# Recognition of a GntR-type helix-turn-helix protein by a nanobody

The surface covered by the binder spanned helices, a strand and a loop of an HTH gntR-type domain-containing protein from Eubacteriales. It combined several basic side chains with a small, largely nonpolar patch. The binder was a nanobody of 126 residues.

Target sequence: MMNWAIDTKERLYQKLADEIFFRVLHGEFPPGSKLPSRTVLIKEANTSQDTLRKALVQLTVQKVLFKTRQGVYVTSDEQVLKKVRQQYIERTISKCQSALKKVNCEANIQIENEFE

Starting nanobody: QVQLVESGGGLVQAGGSLRLSCAASGNTYINNVMGWYRQTPGSQRELVATISSGGRYYAGNTNYVDSVKGRFTISGDNAKNTVYLQMSSLKPEDTAVYYCNLDTESSRTGDTIDYWGQGTQVTVSS

Modelled complex:
Amino acid sequence: MMNWAIDTKERLYQKLADEIFFRVLHGEFPPGSKLPSRTVLIKEANTSQDTLRKALVQLTVQKVLFKTRQGVYVTSDEQVLKKVRQQYIERTISKCQSALKKVNCEANIQIENEFE
Amino acid sequence: QVQLVESGGGLVQAGGSLRLSCAASGNTYINNVMGWYRQTPGSQRELVATISSGGRYYAGNTNYVDSVKGRFTISGDNAKNTVYLQMSSLKPEDTAVYYCNLDTESSRTGDTIDYWGQGTQVTVSS
Repeated sequence: MMNWAIDTKERLYQKLADEIFFRVLHGEFPPGSKLPSRTVLIKEANTSQDTLRKALVQLTVQKVLFKTRQGVYVTSDEQVLKKVRQQYIERTISKCQSALKKVNCEANIQIENEFE
Repeated sequence: QVQLVESGGGLVQAGGSLRLSCAASGNTYINNVMGWYRQTPGSQRELVATISSGGRYYAGNTNYVDSVKGRFTISGDNAKNTVYLQMSSLKPEDTAVYYCNLDTESSRTGDTIDYWGQGTQVTVSS
């Protein structure tokens, strides 16, 4: 019997971190604003406290968020947001290339919009 | 109720080393993340490093901000309920008040609880 390596836990907190980041980019969580409480976020995202904690740590390491005594706040630094956006784009292209390779597809993926 | 006591701060020349300690007392908790934050006057608290456990043991996942990777190491001593920050190759821009943080859950209610220490000053001279 072969052991299949299926990792669902790490993907959950990464997806949640991305979702929070998208809401920052789209203005639901405005620059400099206080992020909703963990209780609210857990309920709205239908997630666990451990998954949320890991997502928030990642976003804090990336400097998208910062923690104070009054709570968690969204950065106002546009250079931080631009850097994290680029990291997401690069990760997405890499994942796409990996997925295509698993089905024996050798395709080059290029970004055609240079507005970024 | 948990109390966090930081120690190990001081004045050191650039290129030097310091070891910060954060002793946690008076707690029972299920899941936690401990970390070090730093702050300079006029700025917000900046994350430095975190270490997590699955219960009482600090042997789990570590995270670092880019500016300290390769220079700082976070670790834990579960027997002493203490977390350390080993700081090496210190630079003047590392000068700040360093705060210990414990992010945990109440074993009774499951609510999130944040505790902060009083802070310890680190000054790196050129």

Residues are numbered sequentially along each chain, without an antibody numbering scheme. At the start, the nanobody's CDR3 loop met target R38, Q49 and R53 on the helices and K67 on the strand, while CDR1 also reached R53. The framework covered target V57, T60, V61 and F66 and lay against K67 and R69. All structures and binding effects described here were computed, and none was measured. Each variant was made by substitution in the current lead, the best nanobody up to that point.

1. E105I/G110D changed two CDR3 residues facing target Q49: E105 was hydrogen-bonded to it, and G110 only grazed it. The variant was compared with the starting design, and its predicted binding was better, so it became the current lead. I105 lay against target Q49 and R53, while D110 rested on Q49 and made a backbone hydrogen bond to it. Binder N31 and D103 also gained hydrogen bonds to R53. Isoleucine may have suited the aliphatic stems of these polar target residues, although this comparison did not separate the two substitutions.

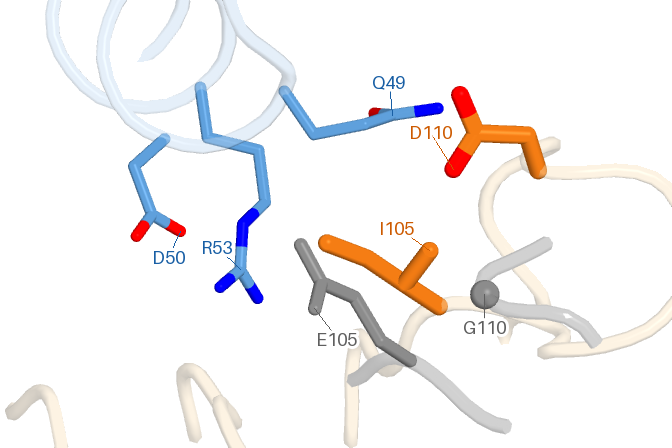
E105I/G110D beside target Q49, D50 and R53, with old side chains in gray, new ones in orange and target residues in blue. Throughout, dashed lines are the polar contacts of just the one model drawn; a bond that most other predictions lack is treated as absent in the text.

2. V33Q/D103Q/D111E involved both CDR1 and CDR3. V33 had leaned on target R53, D103 had formed salt bridges with R38 and K67, and D111 had brushed Q49. Adding these substitutions was expected to make binding far weaker. No reliable bound arrangement emerged. Loss of the charge at binder position 103 was a plausible cause, but the other changes could have contributed.

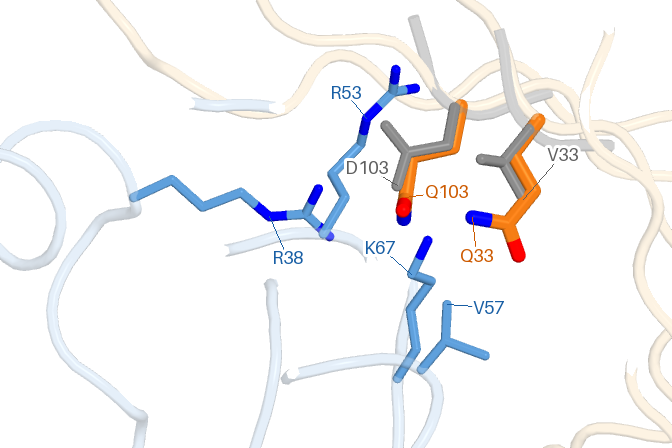
D103Q and V33Q laid onto the earlier design's pose, with target R38, R53, V57 and K67.

3. N101W replaced a CDR3 asparagine that was hydrogen-bonded to target K67. According to the model, it greatly lowered affinity. The variant could not be placed with confidence. An indole probably could neither reproduce the amide's bond nor fit beside a lysine already flanked by binder Y37 and W116.

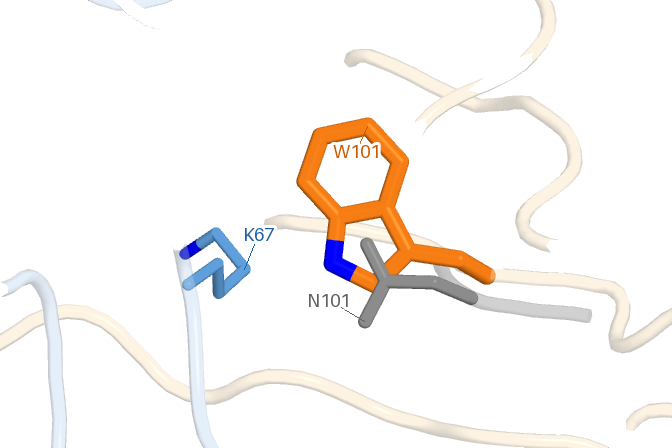
N101W with target K67.

4. D110L altered the CDR3 residue that rested on target Q49 and shared a backbone hydrogen bond with it. The resulting nanobody was predicted to be a looser binder than the current lead. Its contacts were uncertain. Leucine retains the same backbone groups, so the shape or charge of aspartate may have mattered in its own right.

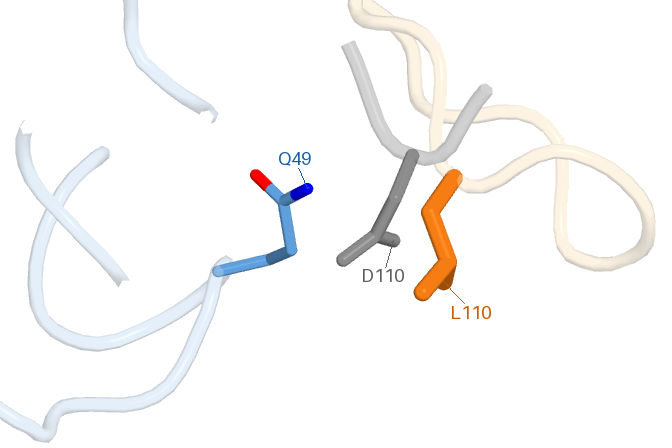
D110L with target Q49.

5. D110L/D114W paired that substitution beside target Q49 with replacement of a CDR3 aspartate salt-bridged to target K67. In the calculations, the variant behaved as a severely compromised binder. It found no dependable position on the target. The setback exceeded that of D110L alone, suggesting an added cost from the lost charge or the bulk of tryptophan.

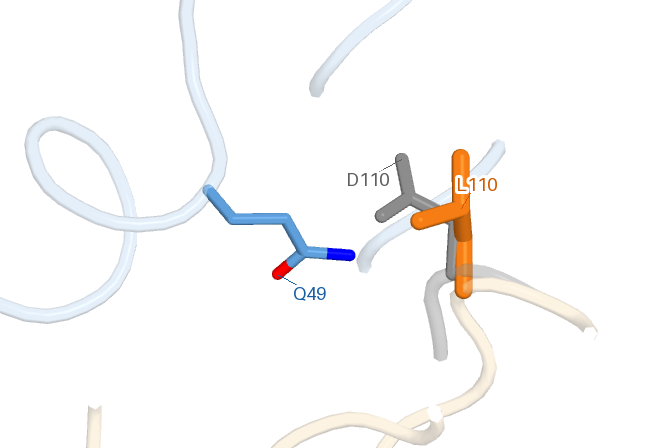
D110L laid onto the earlier design's pose, with target Q49.

6. D111W/D114G removed two CDR3 carboxylates, one at the fringe of target Q49 and the other paired with K67. Of the current lead and this variant, the better predicted binder was the lead, by a wide margin. The new interface was poorly defined. Glycine could not preserve the salt bridge and may have loosened the loop, while tryptophan may have crowded the helical surface.

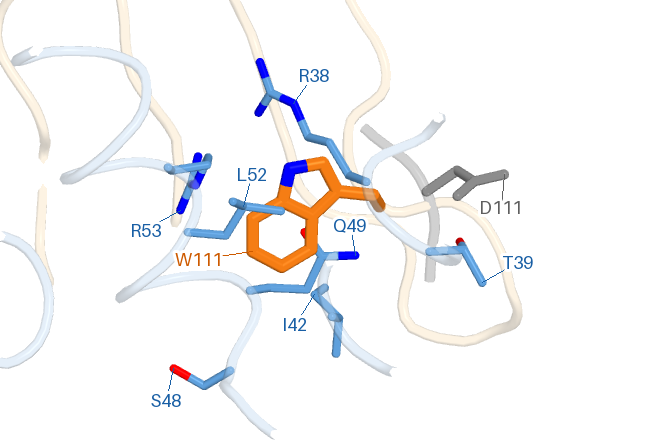
D111W laid onto the earlier design's pose, among target residues including R38, Q49 and R53.

7. N31S/D103T changed a CDR1 asparagine hydrogen-bonded to target R53 and the CDR3 aspartate that bridged R38 and K67. Set against the current lead, its computed binding was far worse. No trustworthy complex resulted. The hydroxyl groups probably lacked the reach of the amide and the charge of the carboxylate, though their separate costs were unknown.

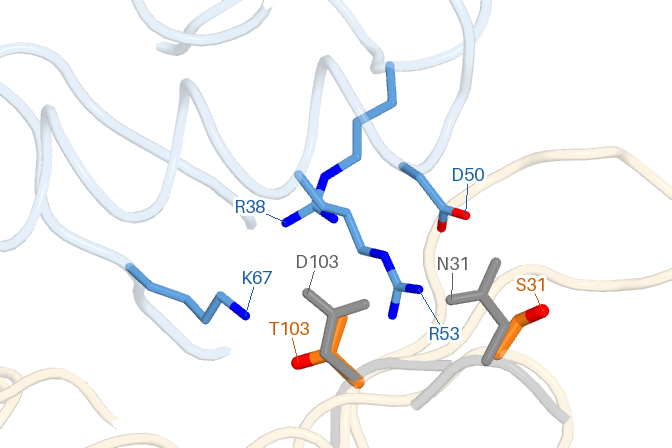
N31S/D103T laid onto the earlier design's pose, with target R38, D50, R53 and K67.

8. T112V/D114N altered CDR3 where T112 lay against target R38 and D114 paired with K67. Introducing the pair was predicted to weaken binding greatly. The binding geometry was left uncertain. Both substitutions roughly preserved shape, which pointed to a need for the charge at 114, the polar group at 112, or both.

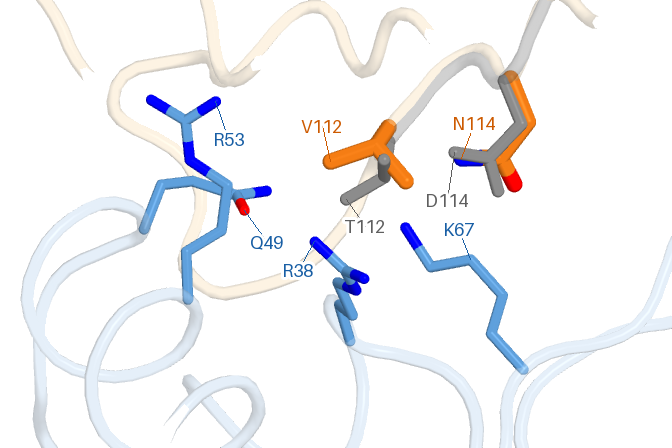
T112V/D114N laid onto the earlier design's pose, with target R38, Q49, R53 and K67.

9. T50S removed a methyl group from a CDR2 residue in marginal contact with target V57. The model indicated a large fall in affinity and gave no convincing placement. So slight a contact did not explain the result. Threonine may instead have supported the nanobody's own binding face.

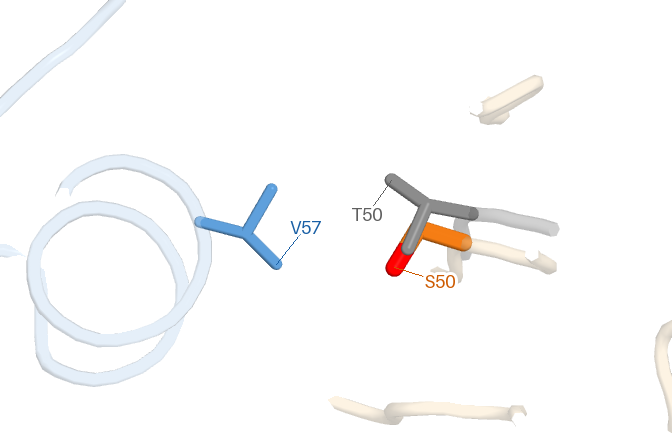
T50S with target V57.

10. D103Y placed an aromatic ring at the CDR3 position that paired with target R38 and K67 and lay against R53. The product was modelled as a far looser binder than the current lead. Its contacts could not be assigned. This variant isolated position 103 and suggested that the basic cluster preferred a compact anion to a large neutral ring.

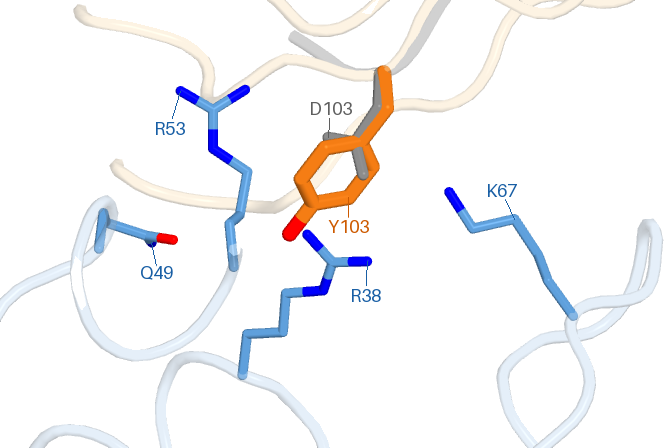
D103Y laid onto the earlier design's pose, with target R38, Q49, R53 and K67.

11. N31Y/T104H changed two neighbours of target R53: N31 in CDR1 was hydrogen-bonded to it, and T104 in CDR3 scarcely reached it. The variant behaved in the model as a much poorer binder, with no well-defined bound state. Two rings may have crowded the arginine and disrupted its bond to the nanobody.

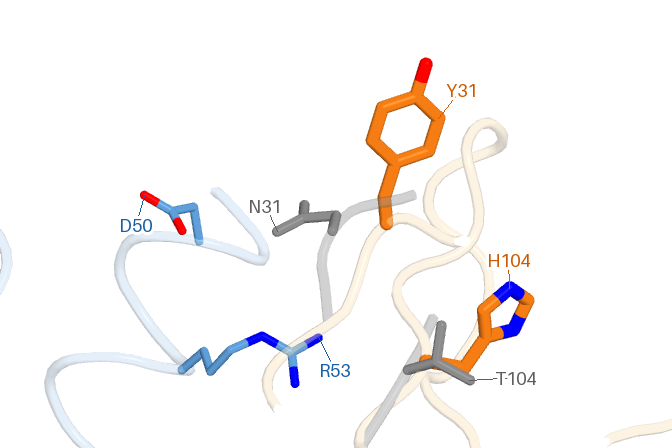
N31Y/T104H with target D50 and R53.

12. N31Y/D111V again replaced the asparagine bonded to target R53, now together with the aspartate that skirted Q49. Between this variant and the current lead, the prediction strongly favored the lead. The variant's orientation was unresolved. The result fitted a preference for asparagine at binder position 31, but accompanying substitutions prevented a firm assignment.

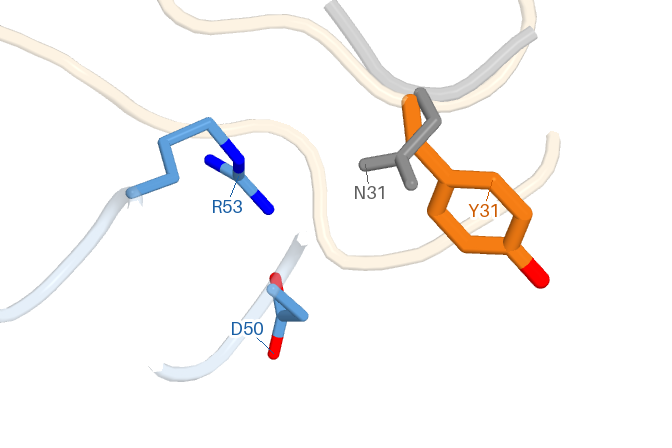
N31Y with target D50 and R53.

13. I105E restored the original glutamate where the CDR3 isoleucine lay against target Q49 and R53. Compared with the current lead, its predicted binding was worse, and no secure interface emerged. Because D110 stayed in place, this reversal showed a contribution from isoleucine itself, probably through nonpolar contact with the stems of those target side chains.

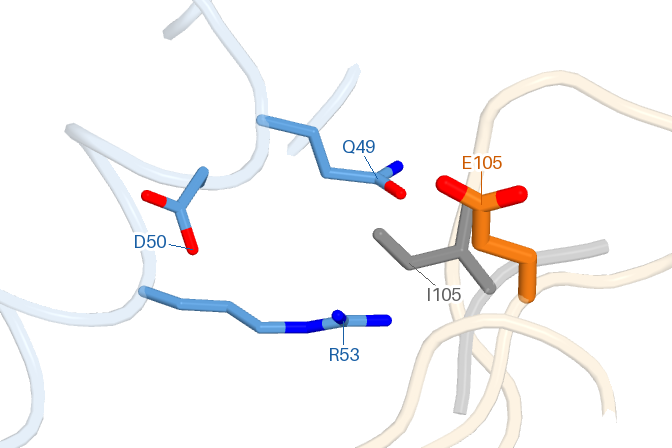
I105E with target Q49, D50 and R53.

14. N32L/D110S/D111P changed a CDR1 residue that grazed target R53 and both CDR3 aspartates near Q49, of which D110 made the backbone hydrogen bond. Together, these substitutions were expected to make binding much weaker. The complex could not be modelled reliably. Proline may have distorted the loop, and losing two negative charges may have reduced attraction to the basic surface.

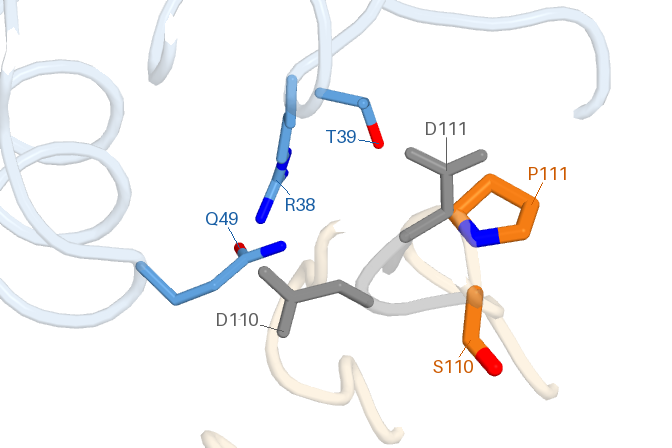
D111P and D110S laid onto the earlier design's pose, with target R38, T39 and Q49.

15. N32T changed only the CDR1 asparagine at the edge of target R53. By the model's estimate, it lowered affinity. The bound arrangement was uncertain, and the faint original contact offered little explanation. A β-branched residue may have disturbed the conformation of CDR1.

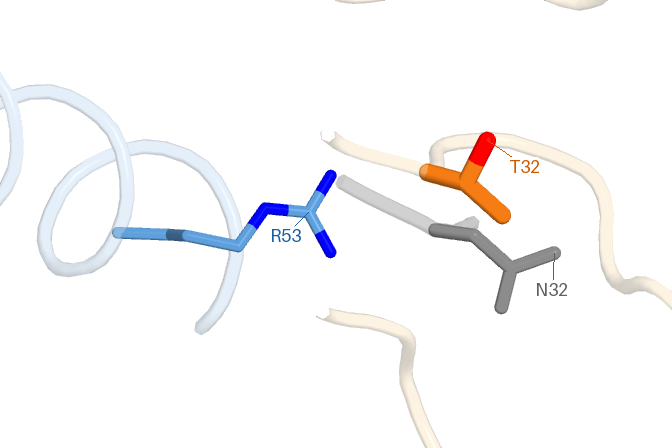
N32T with target R53.

16. D111E added one methylene group to the CDR3 aspartate that brushed target Q49. The resulting nanobody was predicted to be a far tighter binder and became the current lead. E111 made no persistent contact with the target, so its direct contacts did not explain the gain. An effect on loop conformation, with the charge preserved, was one possibility. The result also suggested that V33Q, D103Q or both had caused the loss in variant 2.

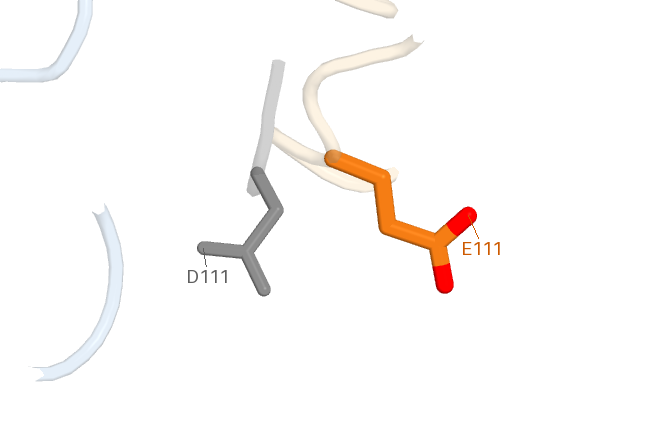
D111E with the old binder laid onto the new pose and no target residue close enough to be drawn.

17. V33L/S106D/T112Y changed one CDR1 and two CDR3 residues. In the current lead, V33 touched target R53, S106 had no lasting target contact, and T112 lay against R38 and Q49. The variant behaved in the calculations as an improved binder and became the lead. L33 still met R53, D106 had no steady partner, and Y112 kept contact with R38 but not Q49. Binder N63 lost its contact with target V61, and binder D66 its salt bridge to target K83. The larger side chains may have covered the arginines better, and the extra charge may have suited the basic surface, but no substitution could be credited alone.

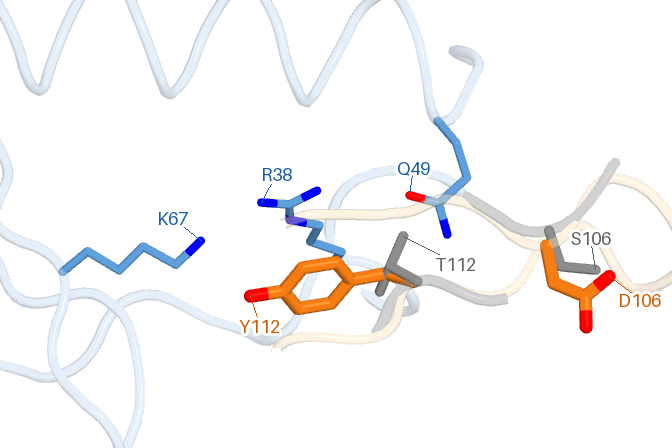
T112Y and S106D with target R38, Q49 and K67.

Variant 17 was the best design overall, carrying V33L/E105I/S106D/G110D/D111E/T112Y. It was predicted to bind far better than the starting nanobody, and its interface was modelled with confidence.

Final nanobody: QVQLVESGGGLVQAGGSLRLSCAASGNTYINNLMGWYRQTPGSQRELVATISSGGRYYAGNTNYVDSVKGRFTISGDNAKNTVYLQMSSLKPEDTAVYYCNLDTIDSRTDEYIDYWGQGTQVTVSS

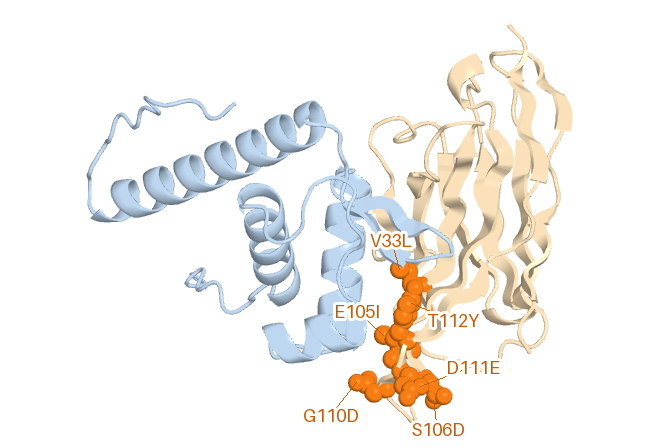
The whole final complex, with the target in pale blue, the binder in pale orange and side chains that differ from the start as orange spheres.

Taken together, the predictions favored a binder that met the target's basic residues with compact acidic and polar groups. In the final complex, binder D103 formed salt bridges with target R38, R53 and K67. Binder D114 and N101 also held K67, and binder N31 was hydrogen-bonded to target D50 and R53. Single substitutions supported keeping D103 and N101, whereas the evidence for N31 and D114 came from combined changes.

Around this polar core, the predictions favored nonpolar isoleucine at binder position 105, aspartate at 110 beside target Q49, and glutamate at 111 despite its lack of a steady partner. L33, D106 and Y112 were favored as a group. Framework residues Y37, Q44, L47, N63 and W116 covered the nonpolar patch, strand and loop, but were not varied. The changes to avoid were those that removed the CDR3 carboxylates at 103, 110 or 114, or put aromatic rings at 101, 103 and possibly 31. Even modest substitutions at N32 and T50 lowered predicted affinity, so a marginal contact did not mean that a position was free to change.